# Antibody Fv replacements against Hymenobacter TonB

The target was the energy transducer TonB from Hymenobacter, possibly a single domain of it.

Target sequence: MRPHFTGGDAALISYMTKNMHYPDGARQLKVTGKVYIRFILSAAGRITDASVVRGPGGGLNEEALRLVWLMPPWQPGYQRGQAVRVVCTMPIEFQL

Starting Fv, with heavy (HC) and light (LC) chains each numbered sequentially: VH: EVQLVESGGGLVQPGGSLRLSCAASGFTFSDKEMSWVRQAPGKGLEWVSVIDLDGNTYYADSVKGRFTISRHNSKNTLYLQMNSLRAEDTAVYYCARGLIFFDVWGQGTTVTVSS VL: DIVMTQSPSFLSASVGDRVTITCRASQGIGNIAAWYQQKPGKAPKLLIYANDRLQSGVPSRFSGSGSGTEFTLTISSLQPEDFATYYCQQYDTNYGTTFGQGTKLEIK

In silico complex, binder last:
Amino acid sequence: MRPHFTGGDAALISYMTKNMHYPDGARQLKVTGKVYIRFILSAAGRITDASVVRGPGGGLNEEALRLVWLMPPWQPGYQRGQAVRVVCTMPIEFQL
Amino acid sequence: EVQLVESGGGLVQPGGSLRLSCAASGFTFSDKEMSWVRQAPGKGLEWVSVIDLDGNTYYADSVKGRFTISRHNSKNTLYLQMNSLRAEDTAVYYCARGLIFFDVWGQGTTVTVSS
Amino acid sequence: DIVMTQSPSFLSASVGDRVTITCRASQGIGNIAAWYQQKPGKAPKLLIYANDRLQSGVPSRFSGSGSGTEFTLTISSLQPEDFATYYCQQYDTNYGTTFGQGTKLEIK
């Protein structure tokens, strides 16, 4: 069973809306796009590692990384009935 | 065992250059953002530079235009090229793993800029 | 400019004491924080990341709390090996990474 953000996609959207801080420099230069973050969820569903795989830069990569690090615990992944560590990659989209 | 080992520090005159190296082992180097953090004698910590997985580089204002961070993933090595050195660049320079948080640190290499 | 202020700058305490160190940024929105321990002649060691999350291998007597621009490190029962300098670090979307000036914790 794959992990998921607690509360599902609606909760994830709410989290992003409430917590995203569009960087001032990126807003001024109209930098937009998707940042791809690779992260590790522990068996407890906590973020224990996160890195920027790629993104448009201009401060957006760092903001996406901040958002991932601040996430509440996820529902963990399961294998054979046991919670397991899972590597995930997620796009975070920035639009003006 | 995860390790970072810095080298290349030394004594240099103002306006001079040095290149620092950081040898990484015990983890997949290409999967991690890498930073330089420095500490002037008797002072606190100051972030200097970071390179991400995409190869993007970022610098503290105090070093922008003078320092260049780079990495060689197949050699598991991080570099800091320091040009136009000033007395205020005198510090222990740490190689650190991470961008927002620094979960692994090297022992540091000392750079002294003095005439 | 962003200024990071740790309180106190120096602390004298006894083994077994509960110790609290605070860190405050002069500005910034939605800061995310970490705490580091540094012993003389050694590199810093990460204790707490993402405000309140304990780094692997760090004793459970260490804890973090706070949000916004103010964060706290607590040591619930001070041990002999905890005498060190402690640094807070905050990351802000616009101001990047800033470290506090440090808190030196000495044995009474």

All structures and changes in binding were computed rather than measured.

## Trial 1

The short version for HC I100L with LC Y91W was better predicted binding. In CDR-H3, HC Leu100 kept isoleucine's contacts with target Leu65 and Arg66. In CDR-L3, the larger LC Trp91 retained target Arg66 and also reached Glu62, plausibly covering more of that helix. Although HC Lys32 lost its salt bridge to target Asp49, the pair became the running best.

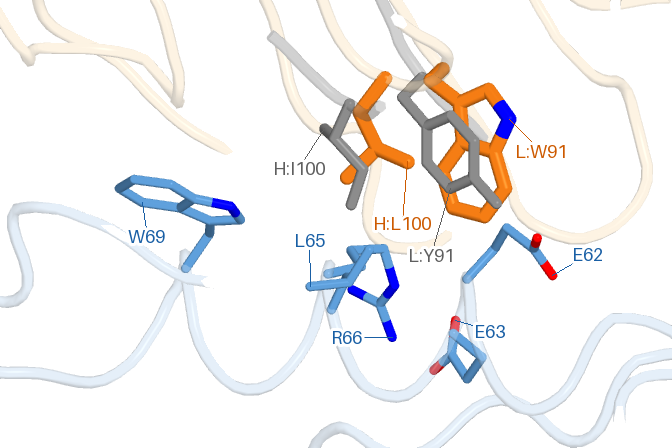
HC I100L and LC Y91W beside target Glu62, Leu65 and Arg66, with old side chains gray, new ones orange and target residues blue. Each close-up shows one of several predicted models, with close polar atoms joined by dashes; only those that persist from model to model count as bonds in the text.

## Trial 2

Probably, HC L100F, LC G30N and LC N94D left the binder holding the target less tightly. HC Phe100 added target Glu62 and Trp69, LC Asn30 added side-chain contact with target His21 and Arg66, and LC Asp94 hydrogen-bonded to His21 while lying near the like-charged Asp24. LC Ile29 and Thr93 lost contacts, but the mostly richer interface did not explain the decline. The set was discarded.

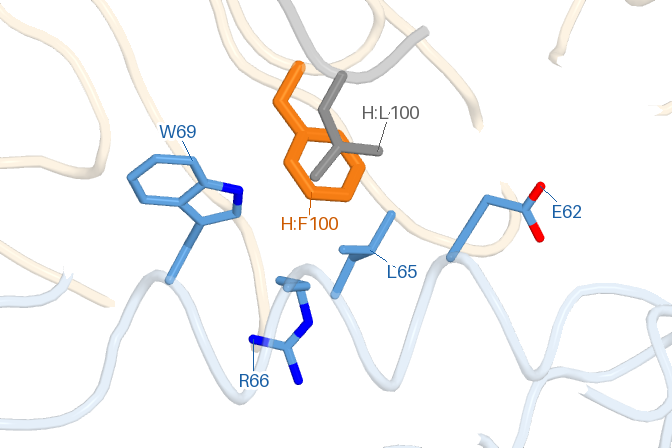
HC L100F beside target Glu62, Leu65, Arg66 and Trp69.

## Trial 3

When LC D52E and LC N94R were introduced, predicted affinity fell sharply. LC Glu52 preserved a salt bridge to target Arg46. LC Arg94 formed one with target Asp24 but gave up asparagine's close fit and hydrogen bond to that residue's backbone, which may have mattered more than complementary charge. Neither was kept.

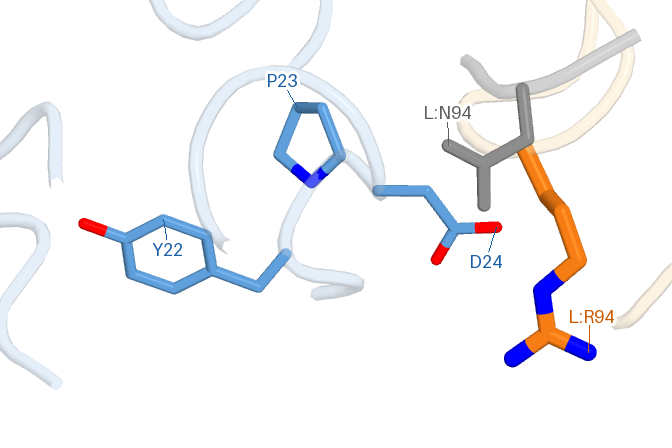
LC N94R beside target Tyr22, Pro23 and Asp24.

## Trial 4

Taken together, HC D52L, HC F101T and LC I29L appeared strongly to disfavor modelled binding. HC Leu52 replaced a like-charge approach to target Glu62 with packing. However, the small HC Thr101 lost phenylalanine's contact with target Trp69, and LC Leu29 lost a backbone hydrogen bond to target His21. Either loss could have contributed, and the running best stood.

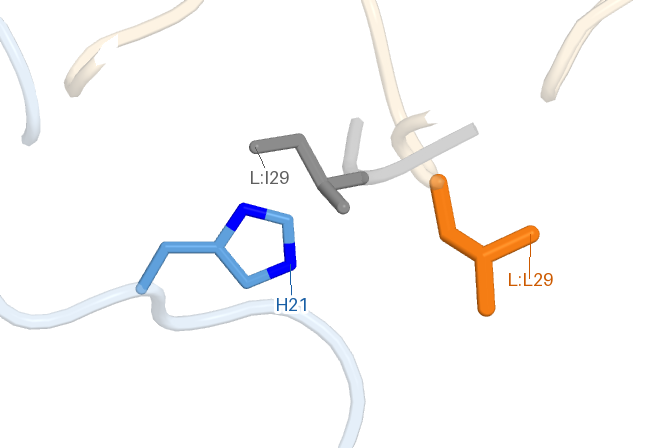
LC I29L beside target His21.

## Trial 5

For HC L53S with LC G30Y, the short version was likely better binding. HC Ser53 hydrogen-bonded to the backbone of target Val52, where leucine had no steady contact. In CDR-L1, LC Tyr30 traded glycine's backbone hydrogen bond to target Arg66 for contact with His21 and Arg66, both suitable partners for an aromatic ring. Salt bridges also shifted: HC Asp31 and Lys32 engaged target Arg38 and Asp49, while LC Asp52 released target Arg46. Both replacements were carried forward.

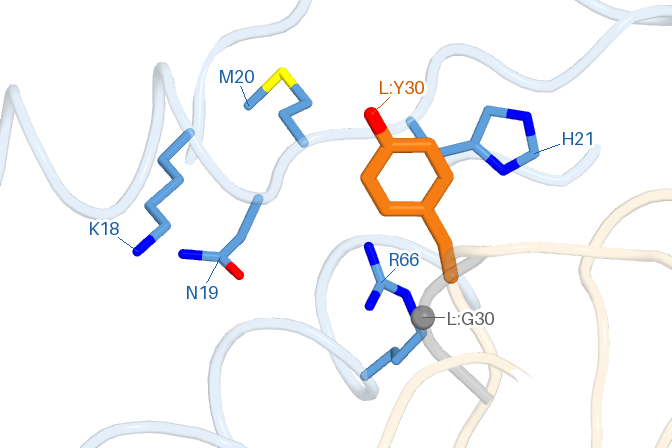
LC G30Y beside target Asn19, His21 and Arg66.

## Trial 6

LC R53L and LC W91F probably left the binder attached much less tightly. In CDR-L2, LC Arg53 had hydrogen-bonded to the backbone of target Trp69 and Met71, which a leucine side chain cannot do. LC Phe91 kept target Glu62 but lost Arg66. These losses apparently outweighed any relief of repulsion between LC Arg53 and target Arg46, and the pair was dropped.

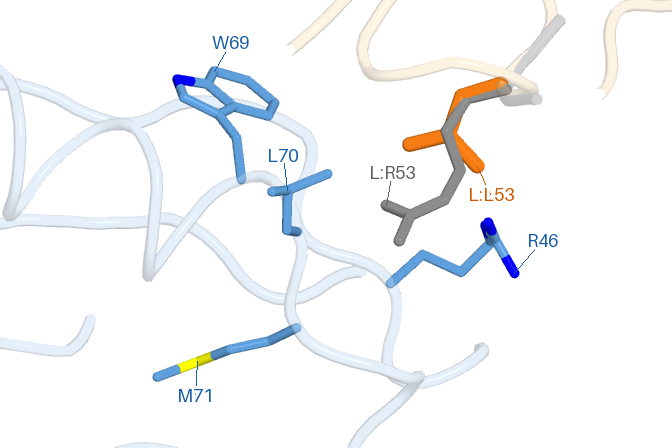
LC R53L beside target Arg46, Trp69 and Met71.

## Trial 7

With HC L99F and LC T93V in place, predicted affinity held about level. HC Phe99 lay against target Glu62, as leucine had. LC Val93 kept target Pro23 and exchanged threonine's hydrogen bond to Glu63 for contact with Gly59, possibly an even trade. The running best was unchanged.

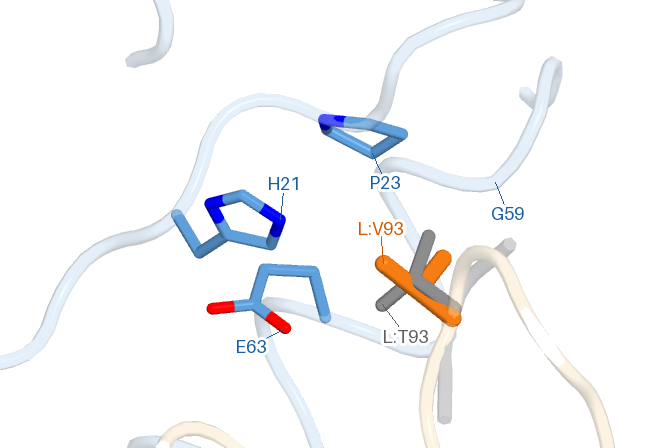
LC T93V beside target Pro23, Gly59 and Glu63.

## Trial 8

As a group, HC K32H, HC F101I and LC A50Y appeared highly unfavorable for predicted binding. The variant could not be placed reliably, so its contacts were unknown. Previously, HC Lys32 had paired with target Asp49, HC Phe101 had met target Trp69, and LC Ala50 had grazed target Trp69 and Leu70. Lost contacts or crowding by tyrosine were possible causes. None was retained.

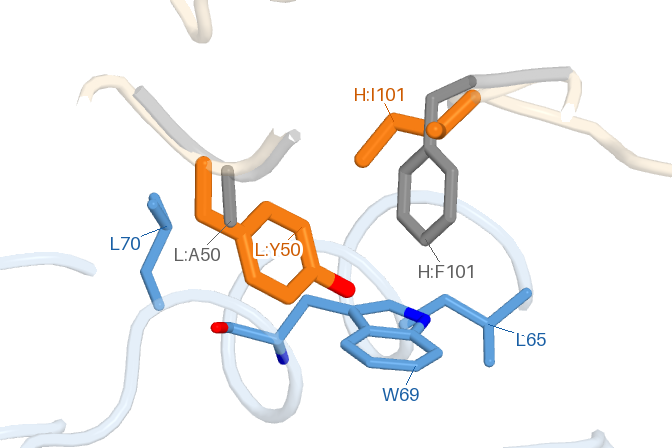
LC A50Y and HC F101I, laid onto the earlier design's pose, beside target Leu65, Trp69 and Leu70.

## Trial 9

In short, HC D52L with LC Y49H likely left binding about the same. HC Leu52 removed a negative charge near target Glu62 but made little contact, and HC Glu33 now approached that glutamate instead. In the framework, LC His49 preserved tyrosine's contact with target Trp69, suggesting that a smaller ring could serve. The pair was not adopted.

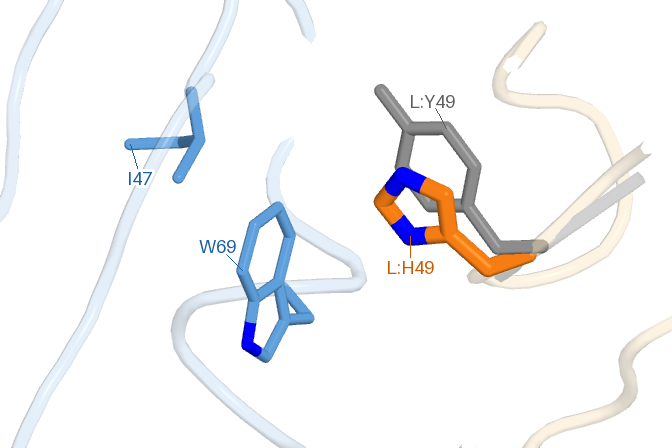
LC Y49H beside target Ile47 and Trp69.

## Trial 10

Probably, HC S53R and LC N94S loosened the binder's hold. HC Arg53 kept the hydrogen bond to the backbone of target Val52. LC Ser94 bonded to target His21 but surrendered all of asparagine's contacts with Asp24, a plausible cost. HC Asp31 also lost its salt bridge to target Arg38. The running best remained.

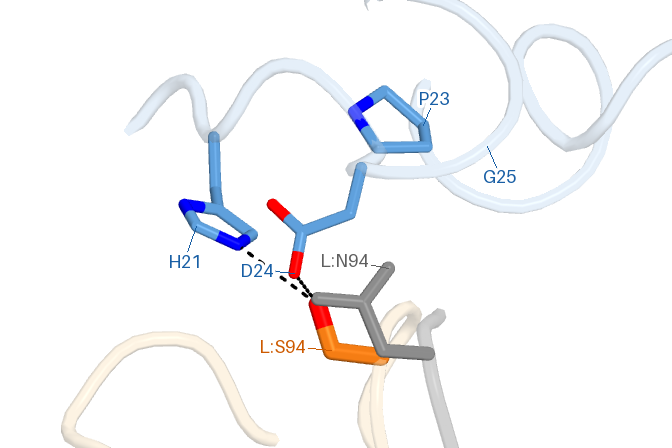
LC N94S beside target His21 and Asp24.

## Trial 11

When HC L99F, LC T93V and LC N94D were combined, predicted affinity rose. HC Phe99 and LC Val93 repeated their contacts from trial 7, where they were neutral, so the gain pointed to LC Asp94 in this background. It lost asparagine's bond to the target Asp24 side chain but kept the packing and backbone bond, and added a hydrogen bond to target His21. That arrangement apparently outweighed the like charges, although it had not rescued trial 2. All three entered the running best.

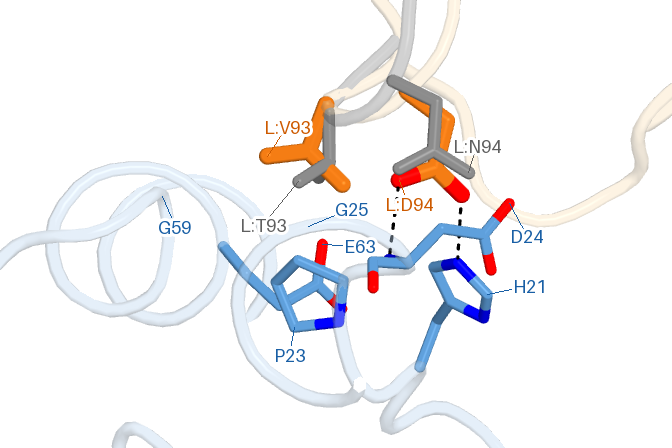
LC N94D and LC T93V beside target His21, Pro23, Asp24 and Gly59.

## Trial 12

Taken together, HC D52Y, HC L100I and LC Y30G appeared to weaken modelled binding greatly. HC Tyr52 gained packing and a hydrogen bond with target Glu62. However, HC Ile100 kept only target Leu65, losing Glu62 and Arg66, and LC Gly30 gave up the ring that had covered target Asn19, His21 and Arg66. These two reversions were the likelier causes, and the set was discarded.

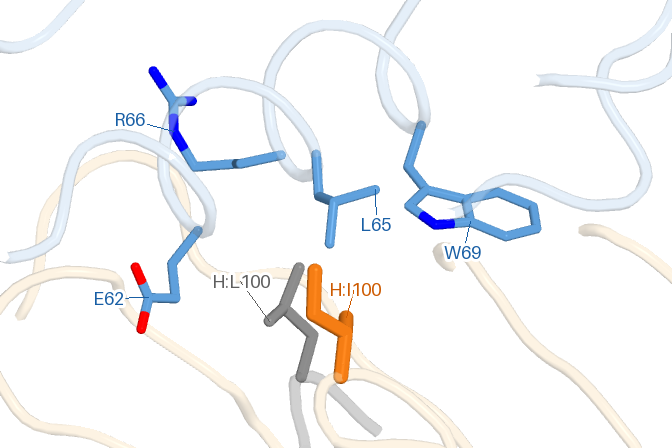
HC L100I beside target Glu62, Leu65 and Arg66.

## Trial 13

The short version for LC I32F, LC Y49G and LC D94V was likely much worse binding. No dependable binding geometry emerged. Phenylalanine might have crowded the site of LC Ile32 against target Arg66 and Leu70, glycine removed the ring beside target Trp69, and valine lacked aspartate's polar group for target His21 and Asp24. The effects could not be separated, and none was kept.

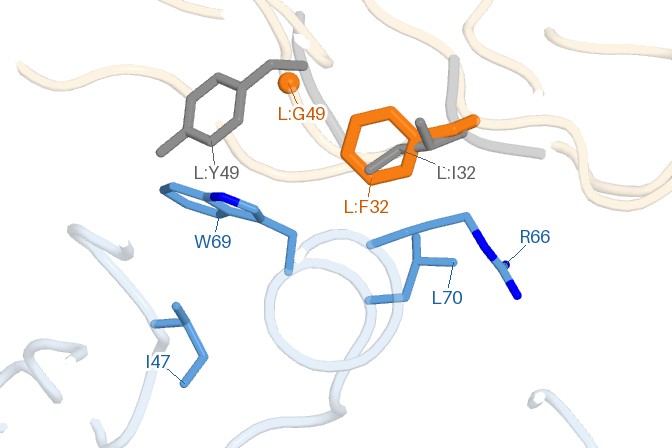
LC I32F and LC Y49G beside target Arg66, Trp69 and Leu70.

## Trial 14

HC D52Y and HC Y58K probably left the binder holding the target more tightly. In CDR-H2, HC Tyr52 put a ring against target Glu62 in place of a like charge. HC Lys58 made no steady contact where tyrosine had grazed that glutamate, though its positive charge might have helped from a distance. HC Phe99 and Leu100 also reached target Leu65 and Trp69, respectively, while LC Tyr30 lost target Asn19. The pair joined the running best, with neither contribution isolated.

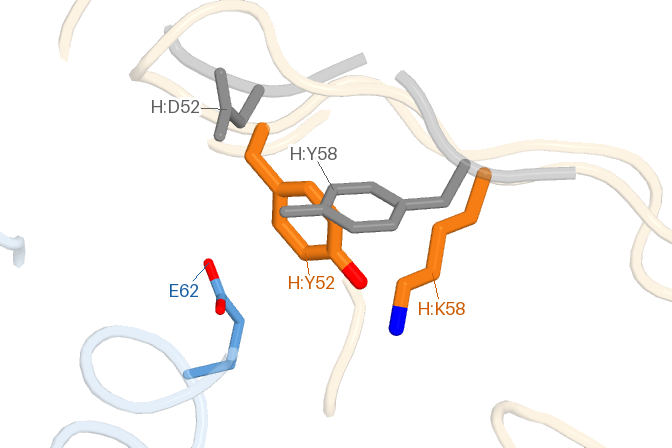
HC D52Y and HC Y58K beside target Glu62.

## Trial 15

When HC F99P, LC N51R and LC D94N were introduced, predicted affinity dropped steeply. HC Pro99 lost target Glu62 and scarcely reached Leu65, and may have distorted CDR-H3. LC Arg51 lost asparagine's faint contact with target Leu70. LC Asn94 still held target Asp24 but no longer bonded to His21. The running best stood.

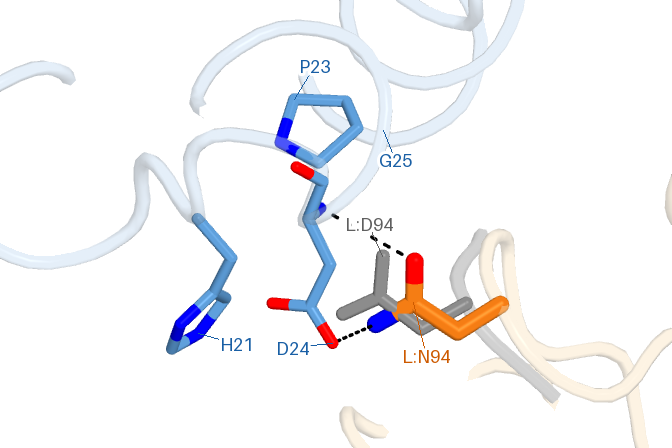
LC D94N beside target His21 and Asp24.

## Trial 16

As a pair, HC L100P and HC F101A appeared strongly to disfavor predicted binding. HC Pro100 lost target Leu65 and Arg66 and only brushed Trp69, HC Ala101 lost target Trp69, and neighboring HC Phe99 also disengaged. New contacts from HC Asp31 and Glu33 around target Ser51 and Val52 apparently could not offset the lost hydrophobic surface. Both were dropped.

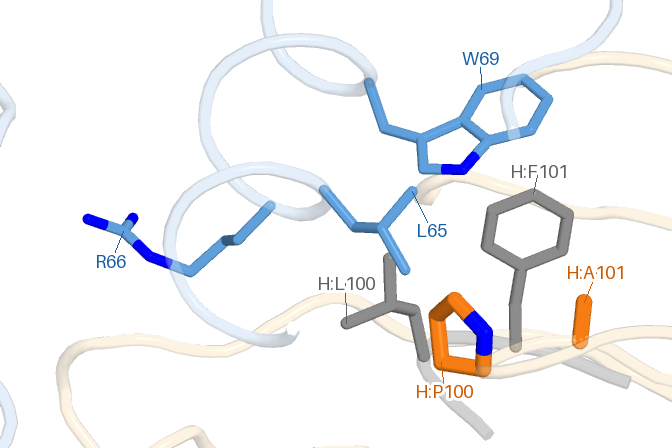
HC L100P and HC F101A beside target Leu65, Arg66 and Trp69.

## Final design and target preferences

The overall best came from trial 14 and carried HC D52Y, L53S, Y58K, L99F and I100L with LC G30Y, Y91W, T93V and N94D. Its interface was modelled confidently, and its predicted binding was far better than at the start.

Final sequence: VH: EVQLVESGGGLVQPGGSLRLSCAASGFTFSDKEMSWVRQAPGKGLEWVSVIYSDGNTKYADSVKGRFTISRHNSKNTLYLQMNSLRAEDTAVYYCARGFLFFDVWGQGTTVTVSS VL: DIVMTQSPSFLSASVGDRVTITCRASQGIYNIAAWYQQKPGKAPKLLIYANDRLQSGVPSRFSGSGSGTEFTLTISSLQPEDFATYYCQQWDVDYGTTFGQGTKLEIK

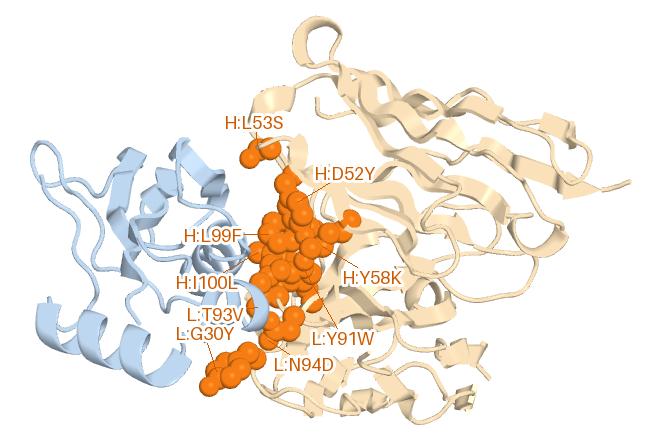
The whole final complex, with the target pale blue, the binder pale orange and side chains differing from the start as orange spheres.

The predictions favored broad hydrophobic and aromatic coverage of the target helix from Glu62 to Leu70. HC Tyr52, Phe99 and Leu100 with LC Trp91 and Ile32 covered Glu62, Leu65, Arg66 and Leu70, while HC Phe101 and a ring at LC position 49 met target Trp69. LC Tyr30 spanned target His21 and Arg66.

Around this core, they favored specific polar partners: LC Asp94 for target His21 and the Asp24 backbone, LC Arg53 for the target backbone from Trp69 to Met71, and HC Lys32 for target Asp49. Charge alone was a poor guide, since LC Asp94 and Arg53 both sat near like charges.

Although most evidence came from combined replacements, the predictions argued against proline in CDR-H3, smaller side chains at HC Phe101 or LC Trp91, glycine at LC position 30, and replacements that sacrificed the hydrogen bonds from LC positions 53 and 94 to the target backbone.